Nanobody variants against a DUF2199 domain-containing protein

The target is a DUF2199 domain-containing protein from Mucilaginibacter: MCDAKILSQKGTSVVSRCSECQCLFIWHHNLILSFTPDQFIQFKNFAIDLDFGDHSFPFPDGQERVVMRTPVNDIQLTFTVDEWEDFHVAMDEAIYMQEIYALVDGGK

The starting nanobody, numbered sequentially along its chain, is: QLQLQESGPGLVKPSETLSLTCTVSGGSVSSNKAEWSWIRQPPGKGLEWIGHIGPFEQPKYNPSLENRVTISVDTSKNQFSLKLSSVTAADTAVYYCARERWRPLGPNELDYRGQGTLVTVSS

A model of the two together, with the target as the first chain:
Amino acid sequence: MCDAKILSQKGTSVVSRCSECQCLFIWHHNLILSFTPDQFIQFKNFAIDLDFGDHSFPFPDGQERVVMRTPVNDIQLTFTVDEWEDFHVAMDEAIYMQEIYALVDGGK
Amino acid sequence: QLQLQESGPGLVKPSETLSLTCTVSGGSVSSNKAEWSWIRQPPGKGLEWIGHIGPFEQPKYNPSLENRVTISVDTSKNQFSLKLSSVTAADTAVYYCARERWRPLGPNELDYRGQGTLVTVSS
């Protein structure tokens, strides 16, 4: 059974990791995305390539959102500018916390 | 500045596999904003879309060709490739690689294209 521990939390985005299988989970609003460690890094790099100013679209509620594709073709994530900033911070902090745990004996 | 360059053999024998590579420079083949496509123009005919591939390696193909087409990505070389199996003289064409700008609610927009390479299918 996977016992996931929180690595980072910012706004509507939370990143956790299971210490048993090393899978990472991004909790964002009503979605959970699951990744292997390599897939998480690739996904984070993918998100860094997107710039809100260049890749945002008006939504029916009047707010601009960036639209990020996922591995599931029929599902895209959308972020307001504040959600996008929080999302990047959460992923950056998750990477940092993993590096910290790797340096500490017993990796919590 | 994004540039696309096709490479591969210009002559392919009937029944064999046509294999082309597109080298991308000035941008990343892994971009969330893009679909990487292959298009061809047979002599005296219009452009025919072959297919494209996105950042998660999920290709989409022209239904008339899908049984014979494979499009793939090599991120380490910043390239994407076309393989078209069981070729005949009808597959003789100028082949182009291209970038489509992905749009969530409308058709993609083709915004960059290579110079094209002629592939002749002949004995």

All structures and binding effects here are computed estimates that would take experiments to confirm.

Variant 1. The predicted effect of P55→L on binding is negative. In the starting design, this CDR2 proline rests against the target's F46 and R69, but with leucine the nanobody cannot be placed reliably on the target. Leucine is also nonpolar, so the loss may reflect its larger size or the missing ring, which restrains the backbone. The starting design remains the incumbent, the best design so far.

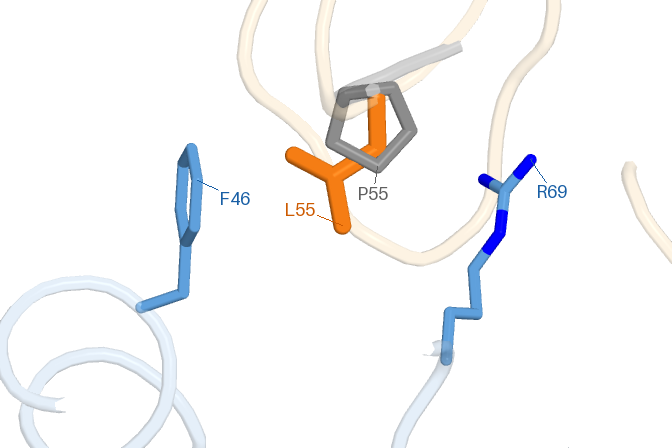
P55→L beside target F46 and R69, with the old side chain in gray, the new one in orange and target residues in blue. In every panel, a dashed line is a polar contact in that particular model; the discussion ignores those that don't recur across predictions.

Variant 2. The P55→I variant is predicted to be a far worse binder than the incumbent. No dependable bound arrangement emerges, so there are no new contacts to compare with proline's. Isoleucine branches close to the backbone and may be hard to accommodate beside target F46 and R69.

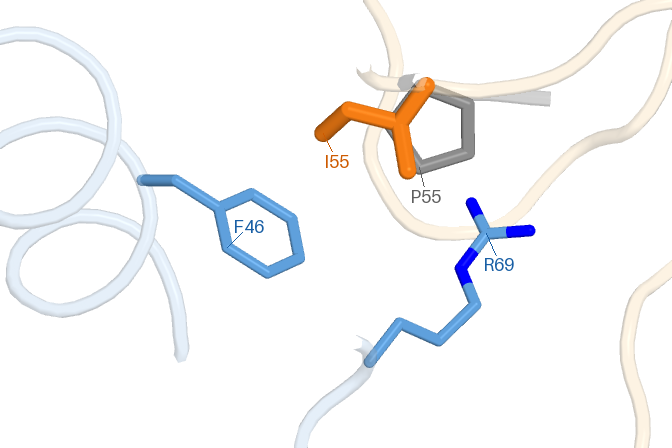
P55→I, shown with target residues F46 and R69.

Variant 3. Introduced into CDR3, R101→Y is a roughly neutral change for modelled binding. Arginine donates a hydrogen bond to the backbone of target D54, whereas tyrosine lies against target H55, which also gains a hydrogen bond from binder K33. The gains and the loss appear to balance, and the incumbent keeps its arginine.

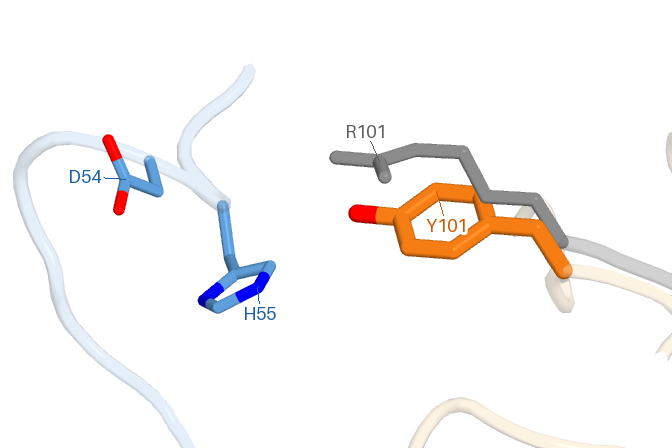
R101→Y near the target's D54 and H55.

Variant 4. P55→Q sharply weakens predicted affinity for the target. Glutamine puts a flexible, polar side chain where a compact ring meets target F46 and R69, and the nanobody's position becomes uncertain. The ability to form hydrogen bonds seems no substitute for proline's shape.

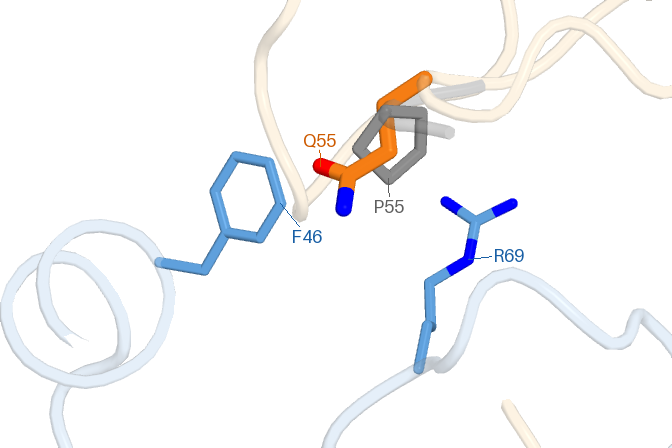
P55→Q alongside F46 and R69 of the target.

Variant 5. The computed effect of P55→K on binding is strongly negative. Again there is no trustworthy complex to inspect. Lysine would bring a positive charge near target R69, but uncharged replacements also fare badly, so losing proline's fit or rigidity is the more general explanation.

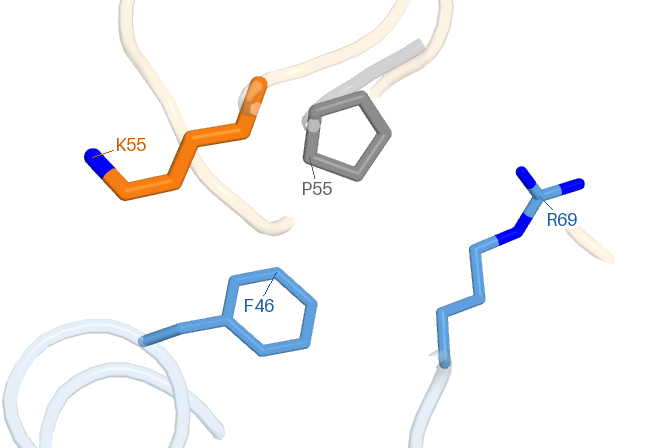
P55→K with the target's F46 and R69.

Variant 6. The E35→D variant is expected to bind the target better than the incumbent. At this CDR1 position, both acids form a salt bridge with target R69, but aspartate is one methylene shorter. Elsewhere, binder F56 gains contact with target F43, while binder R101 loses its hydrogen bond to the backbone of target D54. The shorter acid may hold the arginine with less flexibility, or let the surfaces settle together differently. This variant becomes the incumbent.

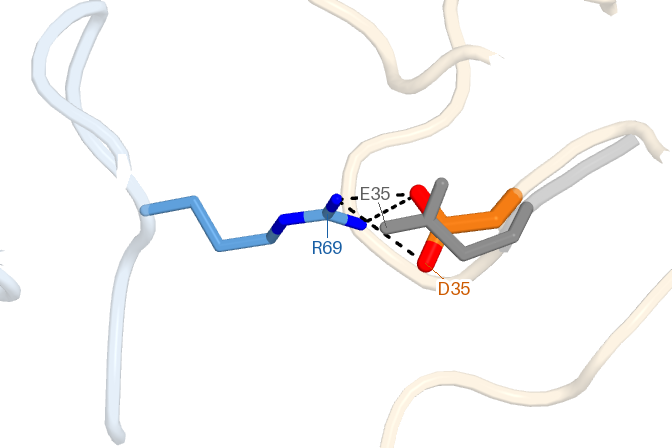
E35→D next to target R69.

Variant 7. In the new incumbent, W102→Q is a major setback for predicted binding. The CDR3 tryptophan spreads across target V67, R69 and Q76, and with glutamine no convincing binding mode is found. An indole ring offers a broad, flat face to both nonpolar groups and arginine, which a small amide probably cannot replace.

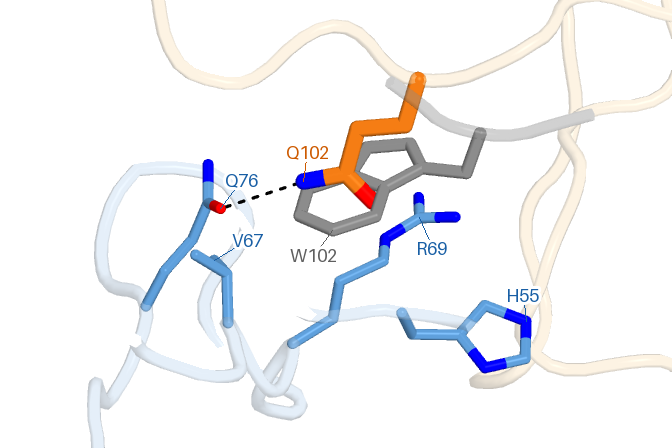
W102→Q among target residues H55, V67, R69 and Q76.

Variant 8. P55→D greatly lowers computed affinity. Proline's contacts with target F46 and R69 give way to a complex too uncertain to interpret. An acid might seem a natural partner for the arginine, but the result suggests that complementary charge cannot make up for losing the ring.

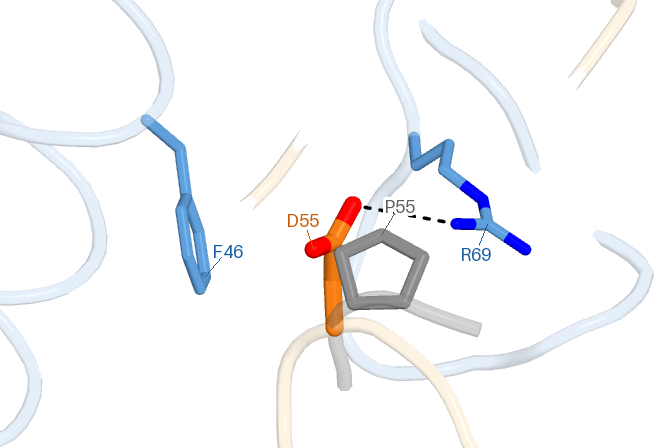
P55→D beside target F46 and R69.

Variant 9. The effect of S30→N on modelled binding is positive. Serine at this CDR1 position only grazes target F46, while asparagine settles against both F46 and Q42 and hydrogen bonds to the latter. Its longer polar side chain plausibly improves the grip on this target helix. Nearby contacts adjust too: binder N32 trades target L50 for M68, and binder F56 trades target R69 for Q42. Binder K33 gains a hydrogen bond to target H55, and binder S31 loses one to target D49. N30 joins D35 in the incumbent.

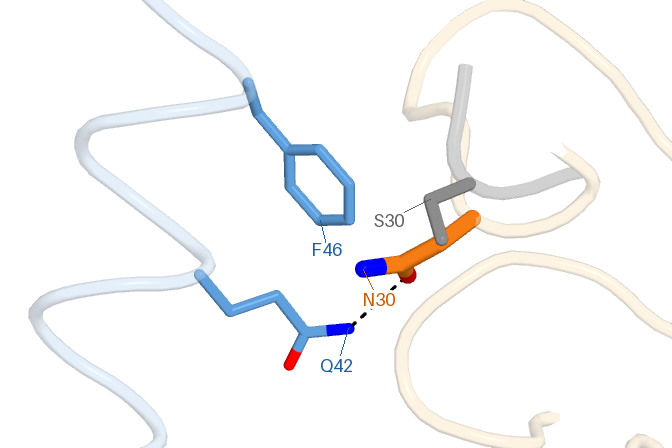
S30→N with Q42 and F46 of the target.

Variant 10. The N30→W variant is modelled as a worse binder than the incumbent. Tryptophan still touches target F46 but gives up all contact with Q42, including the hydrogen bond. Binder S31 and N32 recover their contacts with target D49 and L50, respectively, and binder K33 loses its hydrogen bond to target H55. Engaging Q42 appears to be worth more here than adding aromatic bulk.

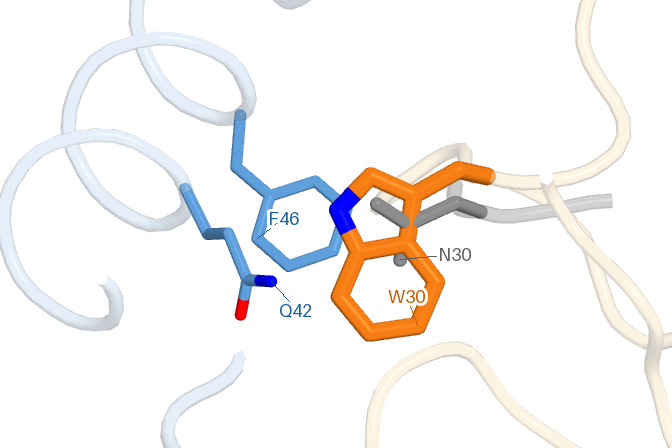
N30→W beside target Q42 and F46.

Variant 11. Placed in CDR1, S31→I is a large setback for computed binding. Serine merely brushes target F46 and R69, and isoleucine finds no lasting partner. The nanobody shifts, bringing its N32 and K33 onto target D49 while its N30 loses hold of target Q42 and F46. A residue with little direct contact can still matter, perhaps because a small, polar side chain lets the loop sit where its neighbours need it.

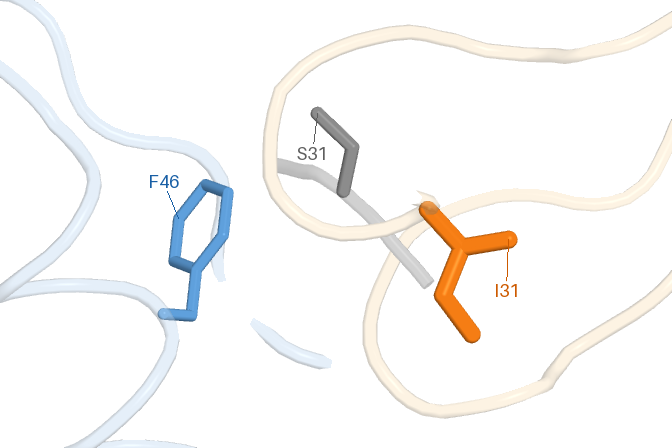
S31→I near the target's F46.

Variant 12. E100→T leaves predicted affinity about where it is. Neither side chain at this CDR3 position makes sustained contact with the target, which probably explains why removing the charge matters so little. The hydrogen bond between binder K33 and target H55 disappears without evident cost. The mutation is not carried forward.

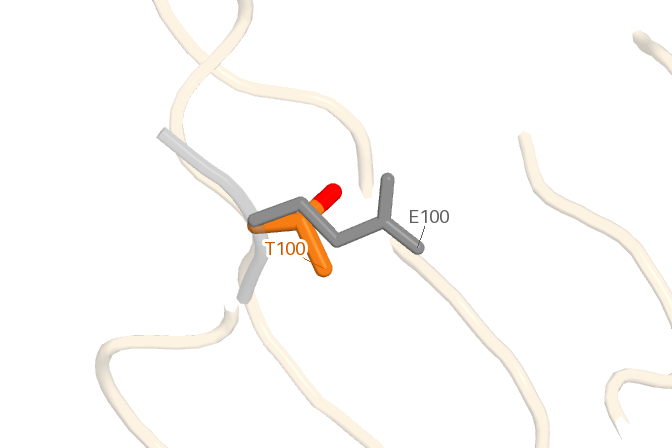
E100→T, with no target residue close enough to be drawn.

Variant 13. The expected effect of W102→G on binding is severely negative. Glycine has no side chain to cover target V67, R69 and Q76, and those contacts vanish. The damage extends to CDR1, where the backbones of binder N32 and A34 lose hydrogen bonds to target R69. This suggests that the tryptophan also helps hold the arginine where CDR1 can reach it.

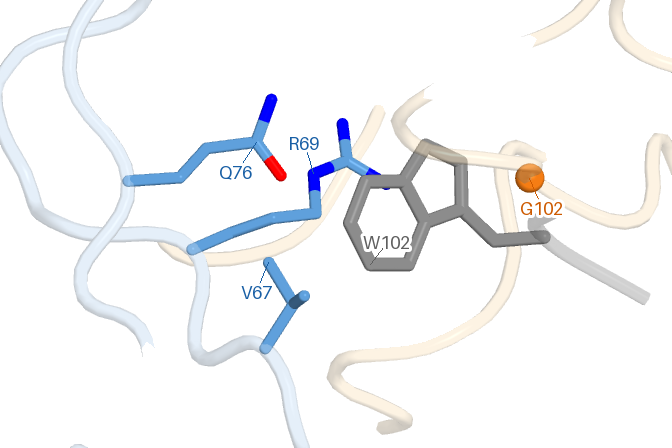
W102→G with target V67, R69 and Q76.

Variant 14. The L105→I variant is predicted to bind about as well as the incumbent. This CDR3 leucine has only a glancing contact with target P58, and isoleucine keeps no consistent contact at all. With so little at stake, moving the side chain's branch point seems unimportant. The incumbent retains L105.

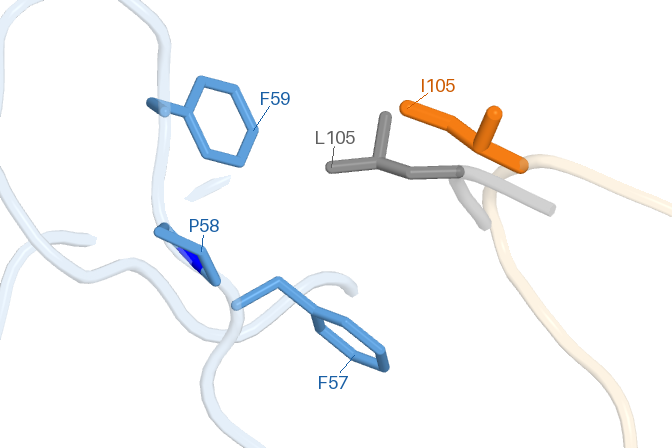
L105→I near target residues F57, P58 and F59.

Variant 15. Introduced into this binder, N30→D is an essentially neutral change for computed binding. Aspartate is close to asparagine in shape, and it preserves both the hydrogen bond to target Q42 and the fit against Q42 and F46. Binder K33 exchanges its hydrogen bond to target H55 for a salt bridge with target D49. Size and hydrogen bonding appear to count for more than charge at position 30, and N30 stays.

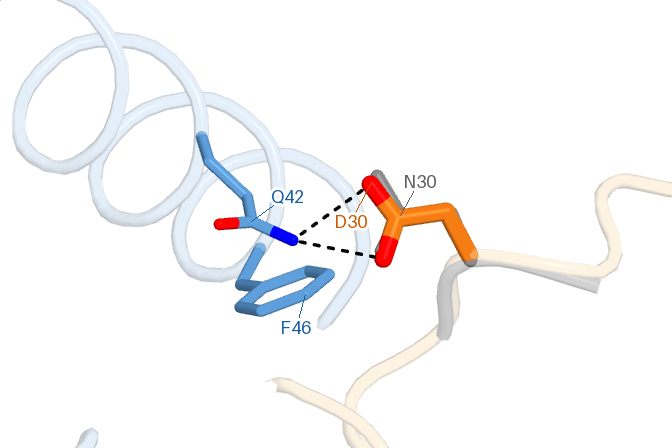
N30→D alongside the target's Q42 and F46.

Variant 16. P55→D, this time in the incumbent carrying N30, drastically weakens expected affinity. As before, proline sits against target F46 and R69, while the aspartate version has no well-defined place on the target. The added CDR1 contacts apparently cannot offset the loss of the proline.

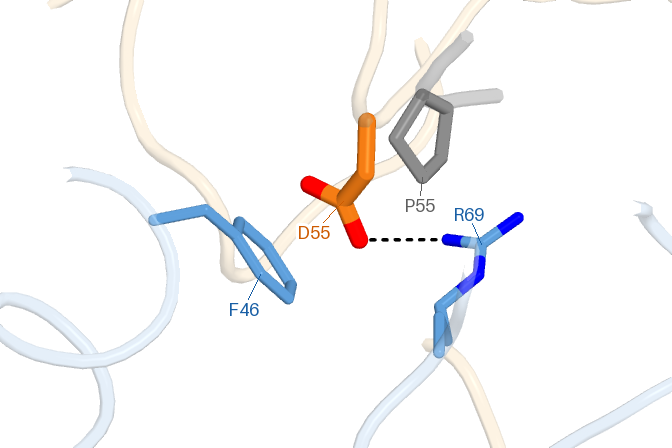
P55→D, drawn with F46 and R69 of the target.

Variant 17. The predicted effect of A34→Y on binding is positive. Both residues hydrogen bond to target R69 through their backbone, and the tyrosine ring adds no clear target contact, so the contacts do not explain the gain. The larger side chain might steady CDR1, though that is only a guess. Y34 is carried into the incumbent.

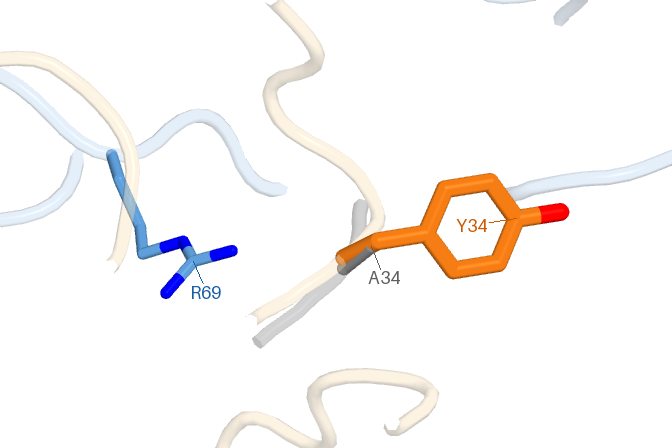
A34→Y beside target R69.

Variant 18. The P55→W variant is computed to be a much poorer binder than the incumbent. Tryptophan keeps proline's partners, target F46 and R69, and also reaches F43, T70 and P71, but the nanobody moves. Binder H52 now hydrogen bonds to target N73, binder F56 meets target F35, and binder K60 forms a salt bridge with target D74. Meanwhile, binder N30 loses its hydrogen bond to target Q42 and its contact with F46, and binder N32 leaves target M68. The bulky ring seems to force a less favorable arrangement despite the new contacts, and the incumbent stands.

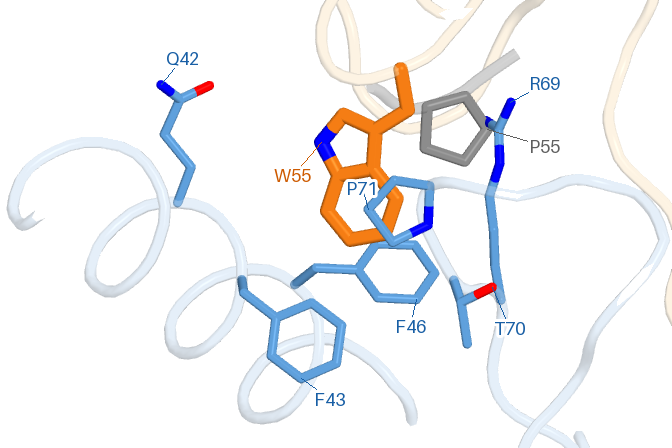
P55→W among target residues Q42, F43, F46, R69, T70 and P71.

The best design overall carries S30→N, A34→Y and E35→D. It is predicted to bind far better than the starting design, although confidence in its modelled interface is only moderate.

Its sequence is: QLQLQESGPGLVKPSETLSLTCTVSGGSVNSNKYDWSWIRQPPGKGLEWIGHIGPFEQPKYNPSLENRVTISVDTSKNQFSLKLSSVTAADTAVYYCARERWRPLGPNELDYRGQGTLVTVSS

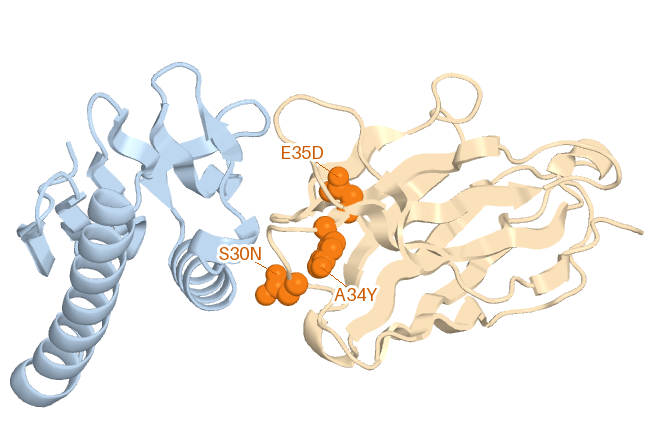
The whole final complex, with the target in pale blue, the binder in pale orange and the side chains that differ from the start as orange spheres.

The predictions favor a binder that surrounds target R69 and covers nearby F46. Binder N32 and Y34 hydrogen bond to that arginine through their backbones, and position 35 supplies a salt bridge, with aspartate preferred to glutamate. Position 102 appears to need a broad aromatic face against target V67, R69 and Q76, since neither glutamine nor glycine can stand in for tryptophan. Position 55 calls for proline, which outperforms every aliphatic, polar, charged and aromatic replacement tried.

Along the target helix, the predictions favor asparagine or aspartate at binder position 30, able to hydrogen bond to target Q42 while resting on F46. Tyrosine is preferred to alanine at binder position 34, for reasons that remain unclear. Binder F56 spans the helix and target T70 and P71, binder Q58 hydrogen bonds to the backbone of that same loop, binder K33 lies against target L50 and H55, and binder P104 meets target F57 and V67. These four positions are never varied, so their preferences are untested.

The changes to avoid, going by the predictions, are replacing the binder's P55 or W102 and putting a bulky hydrophobic side chain at its position 30 or 31. Binder positions 100, 101 and 105 tolerate the mutations tried but gain nothing from them. Extra contacts are no guarantee of better predicted binding, particularly when they shift the nanobody and loosen the hold of its N30 on the target helix.